The target was an ATP-binding protein from Actinomycetota, possibly a single domain of it: MIDTMQSADVTNAERFERVGVTADAQAASHTRDEFAAWLRECFDLDAIRSSDVVLAINEALANCAEFAYREQSDTGTMDIVAWHDAVASSITVLISDQGSWRTPAVPSARTRGRGIPLIEALSDRASIEASDHGTRVTMEWTNVAPATLP

The starting design was a 67-residue minibinder: SELEKPREKREKVFRIILEAVLEEYGFDESKYEEIVEEFKRKIRGFPPAEIGMKGDDIMKEVLKKIQ

Structure prediction before any mutation:
Amino acid sequence: MIDTMQSADVTNAERFERVGVTADAQAASHTRDEFAAWLRECFDLDAIRSSDVVLAINEALANCAEFAYREQSDTGTMDIVAWHDAVASSITVLISDQGSWRTPAVPSARTRGRGIPLIEALSDRASIEASDHGTRVTMEWTNVAPATLP
Amino acid sequence: SELEKPREKREKVFRIILEAVLEEYGFDESKYEEIVEEFKRKIRGFPPAEIGMKGDDIMKEVLKKIQ
């Protein structure tokens, strides 16, 4: 019997991982919703900061779903790995794909829409590395404490 | 060195959406201030992420109305 569980999934107080997620709009939206739930349950963030984090990762997931594999015949995959560093009091999120992220033909077609500029504006730190073999978006938020429990 | 206050972040997001939509769709420059003021009115009270999420569609409606 093959393993029917998603062995790559992790959800705990310190980590959220979804690996091999189908790079399409429906899967991106579902993954974003799971991430948002994890964020709300595990960390003491106000609604405004939480929304900033969720939108930033949503833009990164949407980039993968819409653009990473547009020149390929088959559906690709994307990964999201998030973790909290208790010493730094920070959350880091890495979203990656193995597609061919081409620079937009129109100088501002993608950046007009907001993705990369929004990721940078909504994150405390962001780094985007794109190549012919994939894109890696790293986002960080500081001053994030775990949810308070008795 | 990169400390951002909530109001500064909101202003950045506002500018990103405003400028992206104006660049993509074009606009009557004589109506720029009217467009900006109407967009500001429609996003009153929105936190940064809500502007980022809804702002494109709101700006498109502003442009239809004013242009």

The target's site comprised helical residues Ile48, Ser51, Asp52, Leu55, Arg114, Pro117, Leu118, Ala121 and Leu122, plus loop residues Ala109, Arg110 and Arg112. The binder met it with helix 1, helix 3 and the loop residue Pro47. All structures and binding changes here were computed, and none was checked by measurement.

The first mutant changed helix 1: glutamate 4 to aspartate, valine 13 to threonine and glutamate 23 to phenylalanine. Only Val13 had held a steady contact, against target Leu118. Predicted affinity decreased sharply, and no reliable pose emerged. A hydroxyl may have suited the leucine poorly, though the three edits could not be separated.

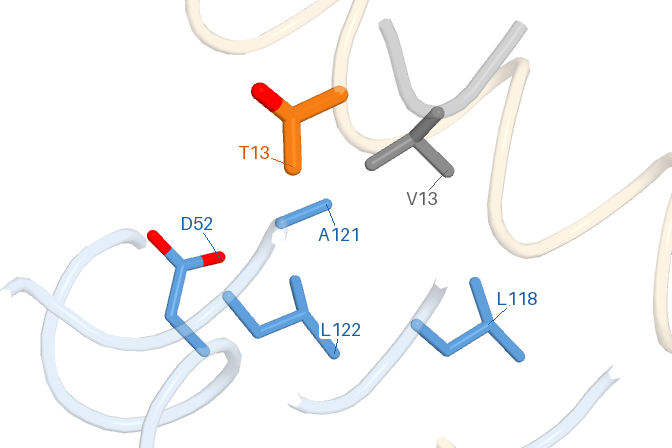
Valine 13 to threonine near target Asp52, Leu118, Ala121 and Leu122, with the old side chain gray, the new one orange and target residues blue. Only one of the repeated predictions is pictured each time, with dashes for its possible hydrogen bonds; the discussion ignores those that don't recur across predictions.

Next came glutamate 24 to aspartate, alanine 49 to methionine and aspartate 56 to glutamate. Glu24 had grazed target Arg112, Ala49 had rested on Ser51 and Leu55, and Asp56 had formed a salt bridge with Arg114. The set was computed to be very unfavorable, leaving the binder's placement uncertain. Both charges survived, so altered reach or the bulk of methionine may have been responsible.

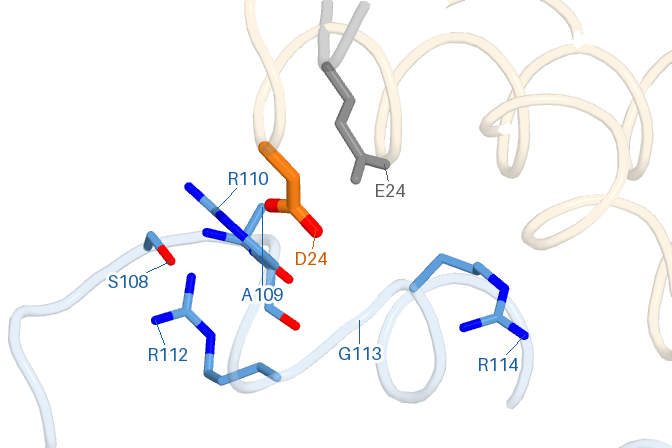
Glutamate 24 to aspartate near target Arg110, Arg112 and Arg114.

Isoleucine 17 to glutamine replaced a helix 1 residue that had leaned on target Arg114. Predicted affinity decreased greatly, with no dependable complex. Arginine's stem is hydrocarbon, and the branched, nonpolar isoleucine probably fitted it better.

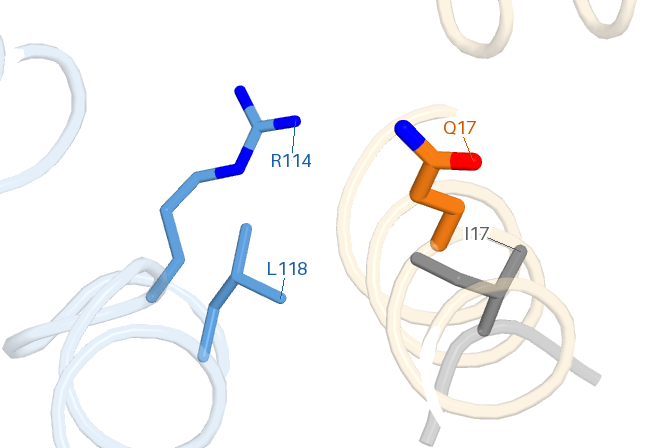
Isoleucine 17 to glutamine beside target Arg114 and Leu118.

In helix 3, glycine 52 to glutamate added a side chain where the binder had just brushed target Leu55 and Leu118. This was computed to be strongly unfavorable, and the pose was unresolved. There was probably little room, especially for a charge between leucines.

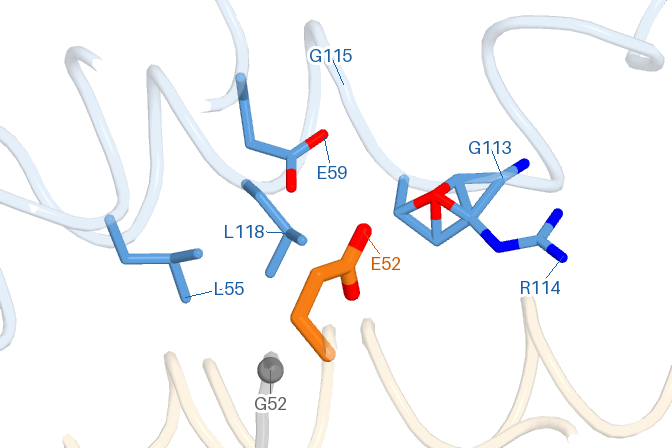
Glycine 52 to glutamate, laid onto the earlier pose, near target Leu55, Arg114 and Leu118.

Proline 48 to tyrosine altered the start of helix 3, which had lightly touched target Ile48, Asp52 and Leu122. Predicted affinity decreased. The tyrosine lay against Ile48 and hydrogen-bonded to Asp52, but the binder shifted and its Ala49 lost target Leu55. Accommodating the ring apparently cost more than the new contacts returned.

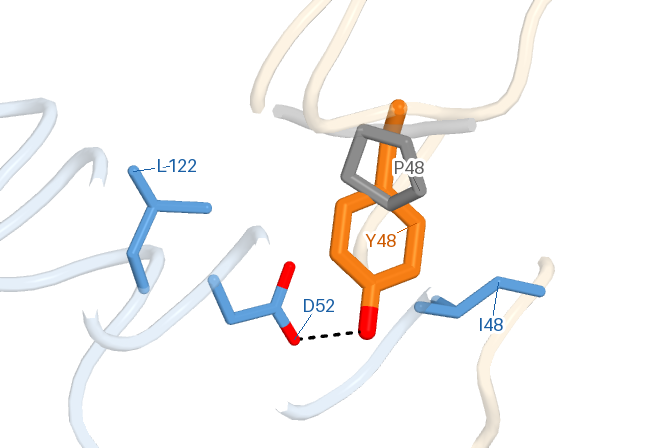
Proline 48 to tyrosine beside target Ile48, Asp52 and Leu122.

Another mutant combined isoleucine 17 to methionine, glutamate 24 to arginine and proline 48 to methionine. The old residues had met target Arg114, skimmed Arg112 and brushed the Ile48 area, respectively. A large decrease in predicted affinity followed, without a trustworthy pose. Repulsion between arginines was plausible, but either methionine could also have contributed.

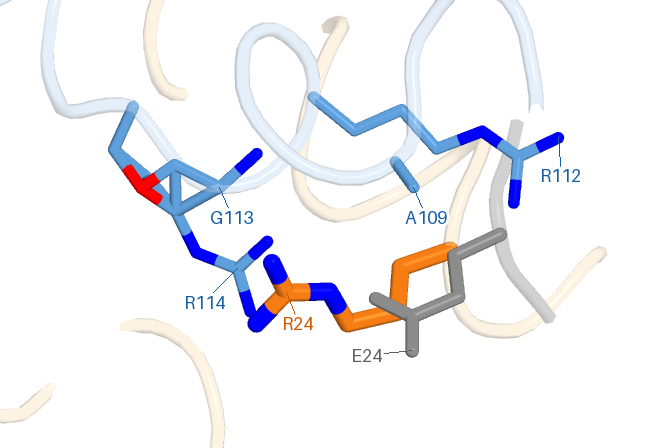
Glutamate 24 to arginine, laid onto the earlier pose, near target Arg112 and Arg114.

Isoleucine 16 to phenylalanine changed a helix 1 residue seated on target Pro117 and Leu118. It was computed to be highly unfavorable, and no clear binding arrangement remained. Both side chains are hydrophobic, so the spot seemed to select for shape too.

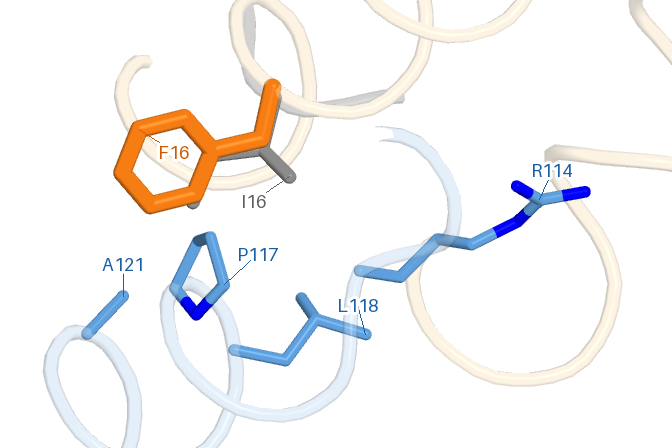
Isoleucine 16 to phenylalanine, laid onto the earlier pose, by target Pro117 and Leu118.

One turn away, lysine 12 to leucine replaced a residue in faint contact with target Ala121. Predicted affinity decreased, and the pose became uncertain. So light a contact did not explain the loss.

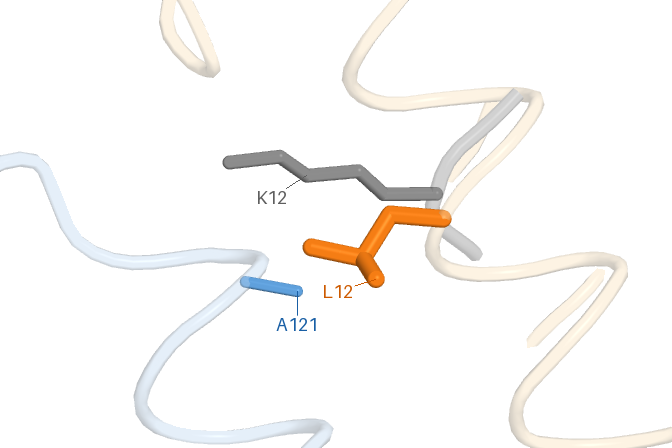
Lysine 12 to leucine beside target Ala121.

Glutamate 4 to glutamine, isoleucine 17 to leucine and alanine 20 to aspartate arrived together in helix 1. Glu4 had no lasting contact, Ile17 lay on target Arg114, and Ala20 grazed Arg112 and Gly113. Predicted affinity decreased steeply, and the binder could not be placed reliably. Changed branching at 17 or crowding at 20 might have disturbed the fit.

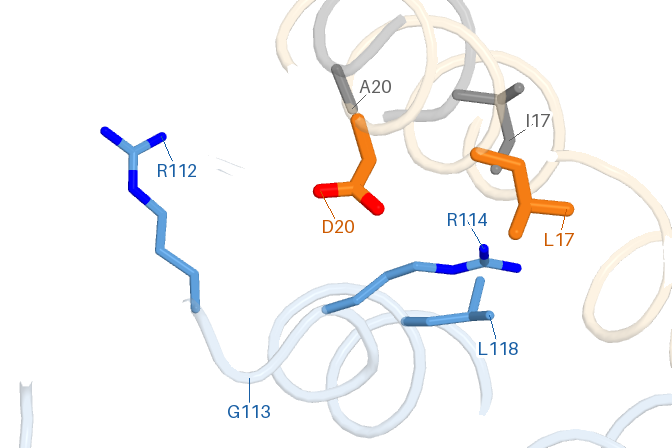
Alanine 20 to aspartate and isoleucine 17 to leucine near target Arg112, Gly113, Arg114 and Leu118.

The next mutant carried glutamate 23 to lysine, proline 47 to phenylalanine and aspartate 56 to glutamine. Glu23 had been free of the target, Pro47 had sat on its Ile48, and Asp56 had paired with its Arg114. The combination was computed to be unfavorable. Lys23 stayed free and Phe47 still met Ile48, while Gln56 offered Arg114 only a hydrogen bond. The lost salt bridge was a likely cause, though never isolated.

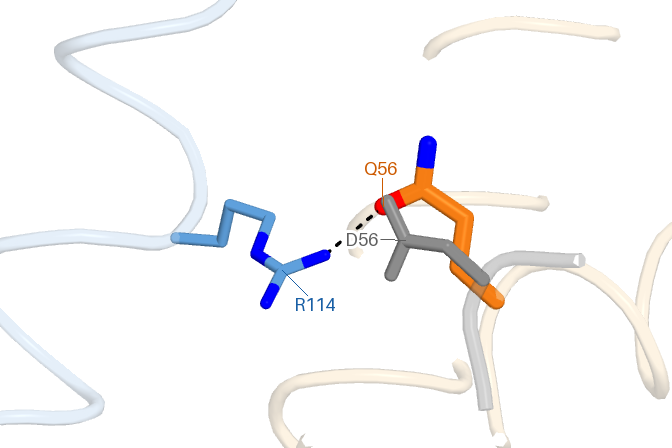
Aspartate 56 to glutamine beside target Arg114.

Alanine 20 to glutamine revisited the small residue bordering target Arg112 and Gly113. Predicted affinity decreased, even though the glutamine lay along Arg114 and hydrogen-bonded to its backbone. Those contacts did not explain the result; perhaps a small side chain let the helix sit more comfortably.

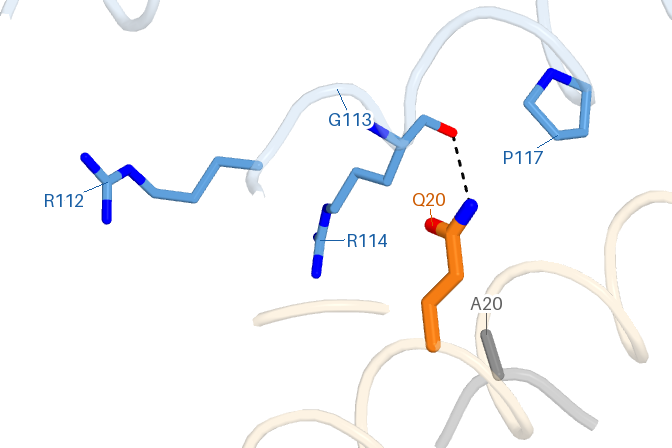
Alanine 20 to glutamine near target Arg112, Gly113, Arg114 and Pro117.

Glutamate 23 to glutamine removed a charge that had no steady target partner. Predicted affinity was essentially unchanged. The glutamine found no partner either, suggesting that this charge mattered little. The starting sequence remained the working design.

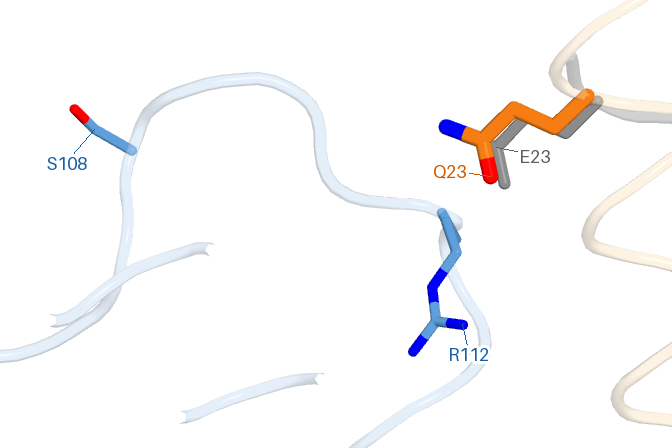
Glutamate 23 to glutamine with target Ser108 and Arg112.

Phenylalanine 14 to methionine, leucine 22 to isoleucine and tyrosine 25 to glutamate changed helix 1 residues that all lacked steady target contacts. Predicted affinity increased, and the three edits entered the working design. None of the new side chains engaged the target, but binder Ala20 now rested against its Arg114. The helix may have settled differently, though no single edit could be credited.

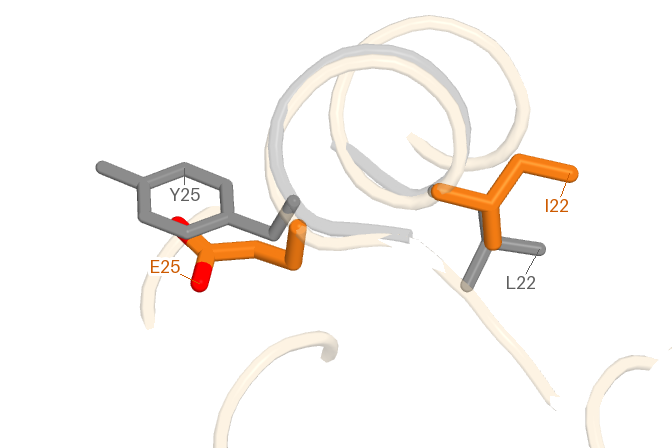
Tyrosine 25 to glutamate and leucine 22 to isoleucine, with no target residue close enough to draw.

On that background, glycine 52 to alanine added a methyl group where the binder had skimmed target Leu55. The edit was computed to be unfavorable. Alanine did reach Leu118, but this result and the earlier glutamate suggested that the surfaces approached best with no side chain between them.

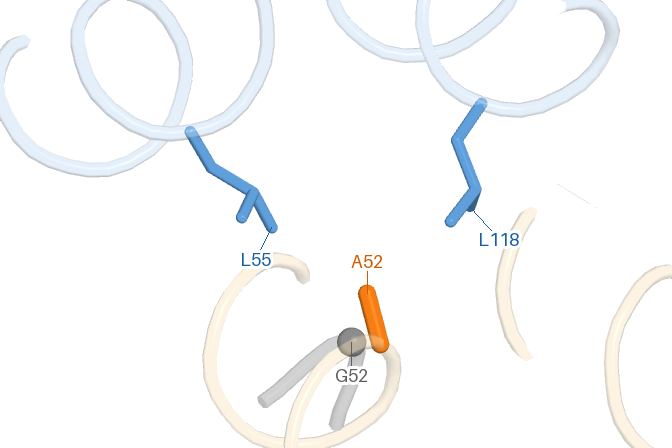
Glycine 52 to alanine beside target Leu55 and Leu118.

Lysine 9 to leucine, lysine 12 to asparagine and isoleucine 16 to glutamate then altered one face of helix 1. Lys9 had formed a salt bridge with target Asp52 and touched Leu122. In the working design, Lys12 lay on Ala121, and Ile16 on Arg114, Pro117 and Leu118. Predicted affinity decreased drastically, with no credible pose. Losing the ion pair and placing a charge on a hydrophobic patch could each have contributed.

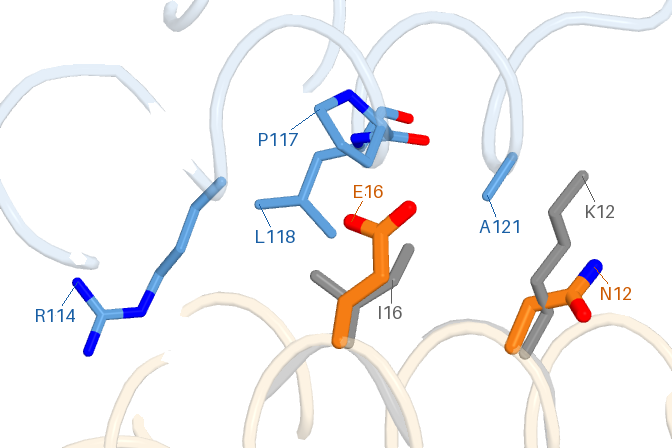
Isoleucine 16 to glutamate and lysine 12 to asparagine, laid onto the earlier pose, near target Pro117, Leu118 and Ala121.

Proline 6 to leucine changed a residue early in helix 1 that had made no lasting target contact. The edit was computed to be strongly favorable and was kept. Leucine packed against target Ile48, probably extending the hydrophobic interface, and removing proline may also have steadied the helix.

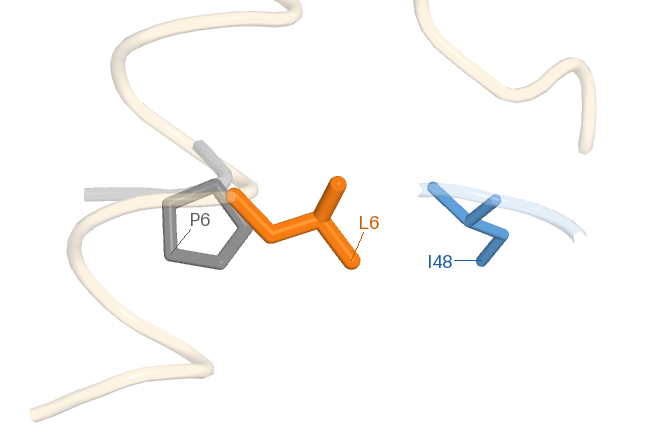
Proline 6 to leucine beside target Ile48.

That mutant was the best overall, carrying Leu6, Met14, Ile22 and Glu25, with a confidently modelled interface and far higher predicted affinity than the start: SELEKLREKREKVMRIILEAVIEEEGFDESKYEEIVEEFKRKIRGFPPAEIGMKGDDIMKEVLKKIQ

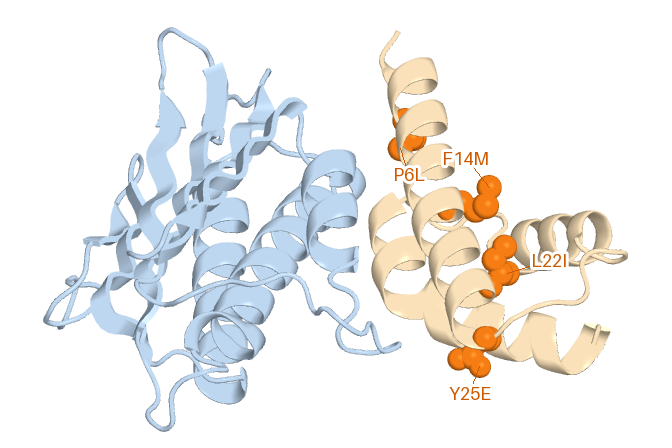
The final complex, with the target pale blue, the binder pale orange and side chains differing from the start as orange spheres.

The predictions favored covering the target's hydrophobic patches with closely fitting, nonpolar side chains. Binder Leu6 and Pro47 covered Ile48, Val13 and Ile16 covered Leu118, and Ala49 and Met53 covered Leu55. Around these sat complementary charges: binder Lys9 paired with target Asp52, Asp56 with Arg114, and, in the final model, Glu24 with Arg112 and Arg114. These pairs were never tested by single edits, and neither was the like-charge approach of binder Lys60 to target Arg110.

On the binder, the predictions also favored keeping isoleucine at 16 and 17, lysine at 12, alanine at 20, proline at 48 and glycine at 52. They argued against adding bulk at close approaches, even when it brought a new hydrogen bond, and against putting polar groups where nonpolar ones already fitted.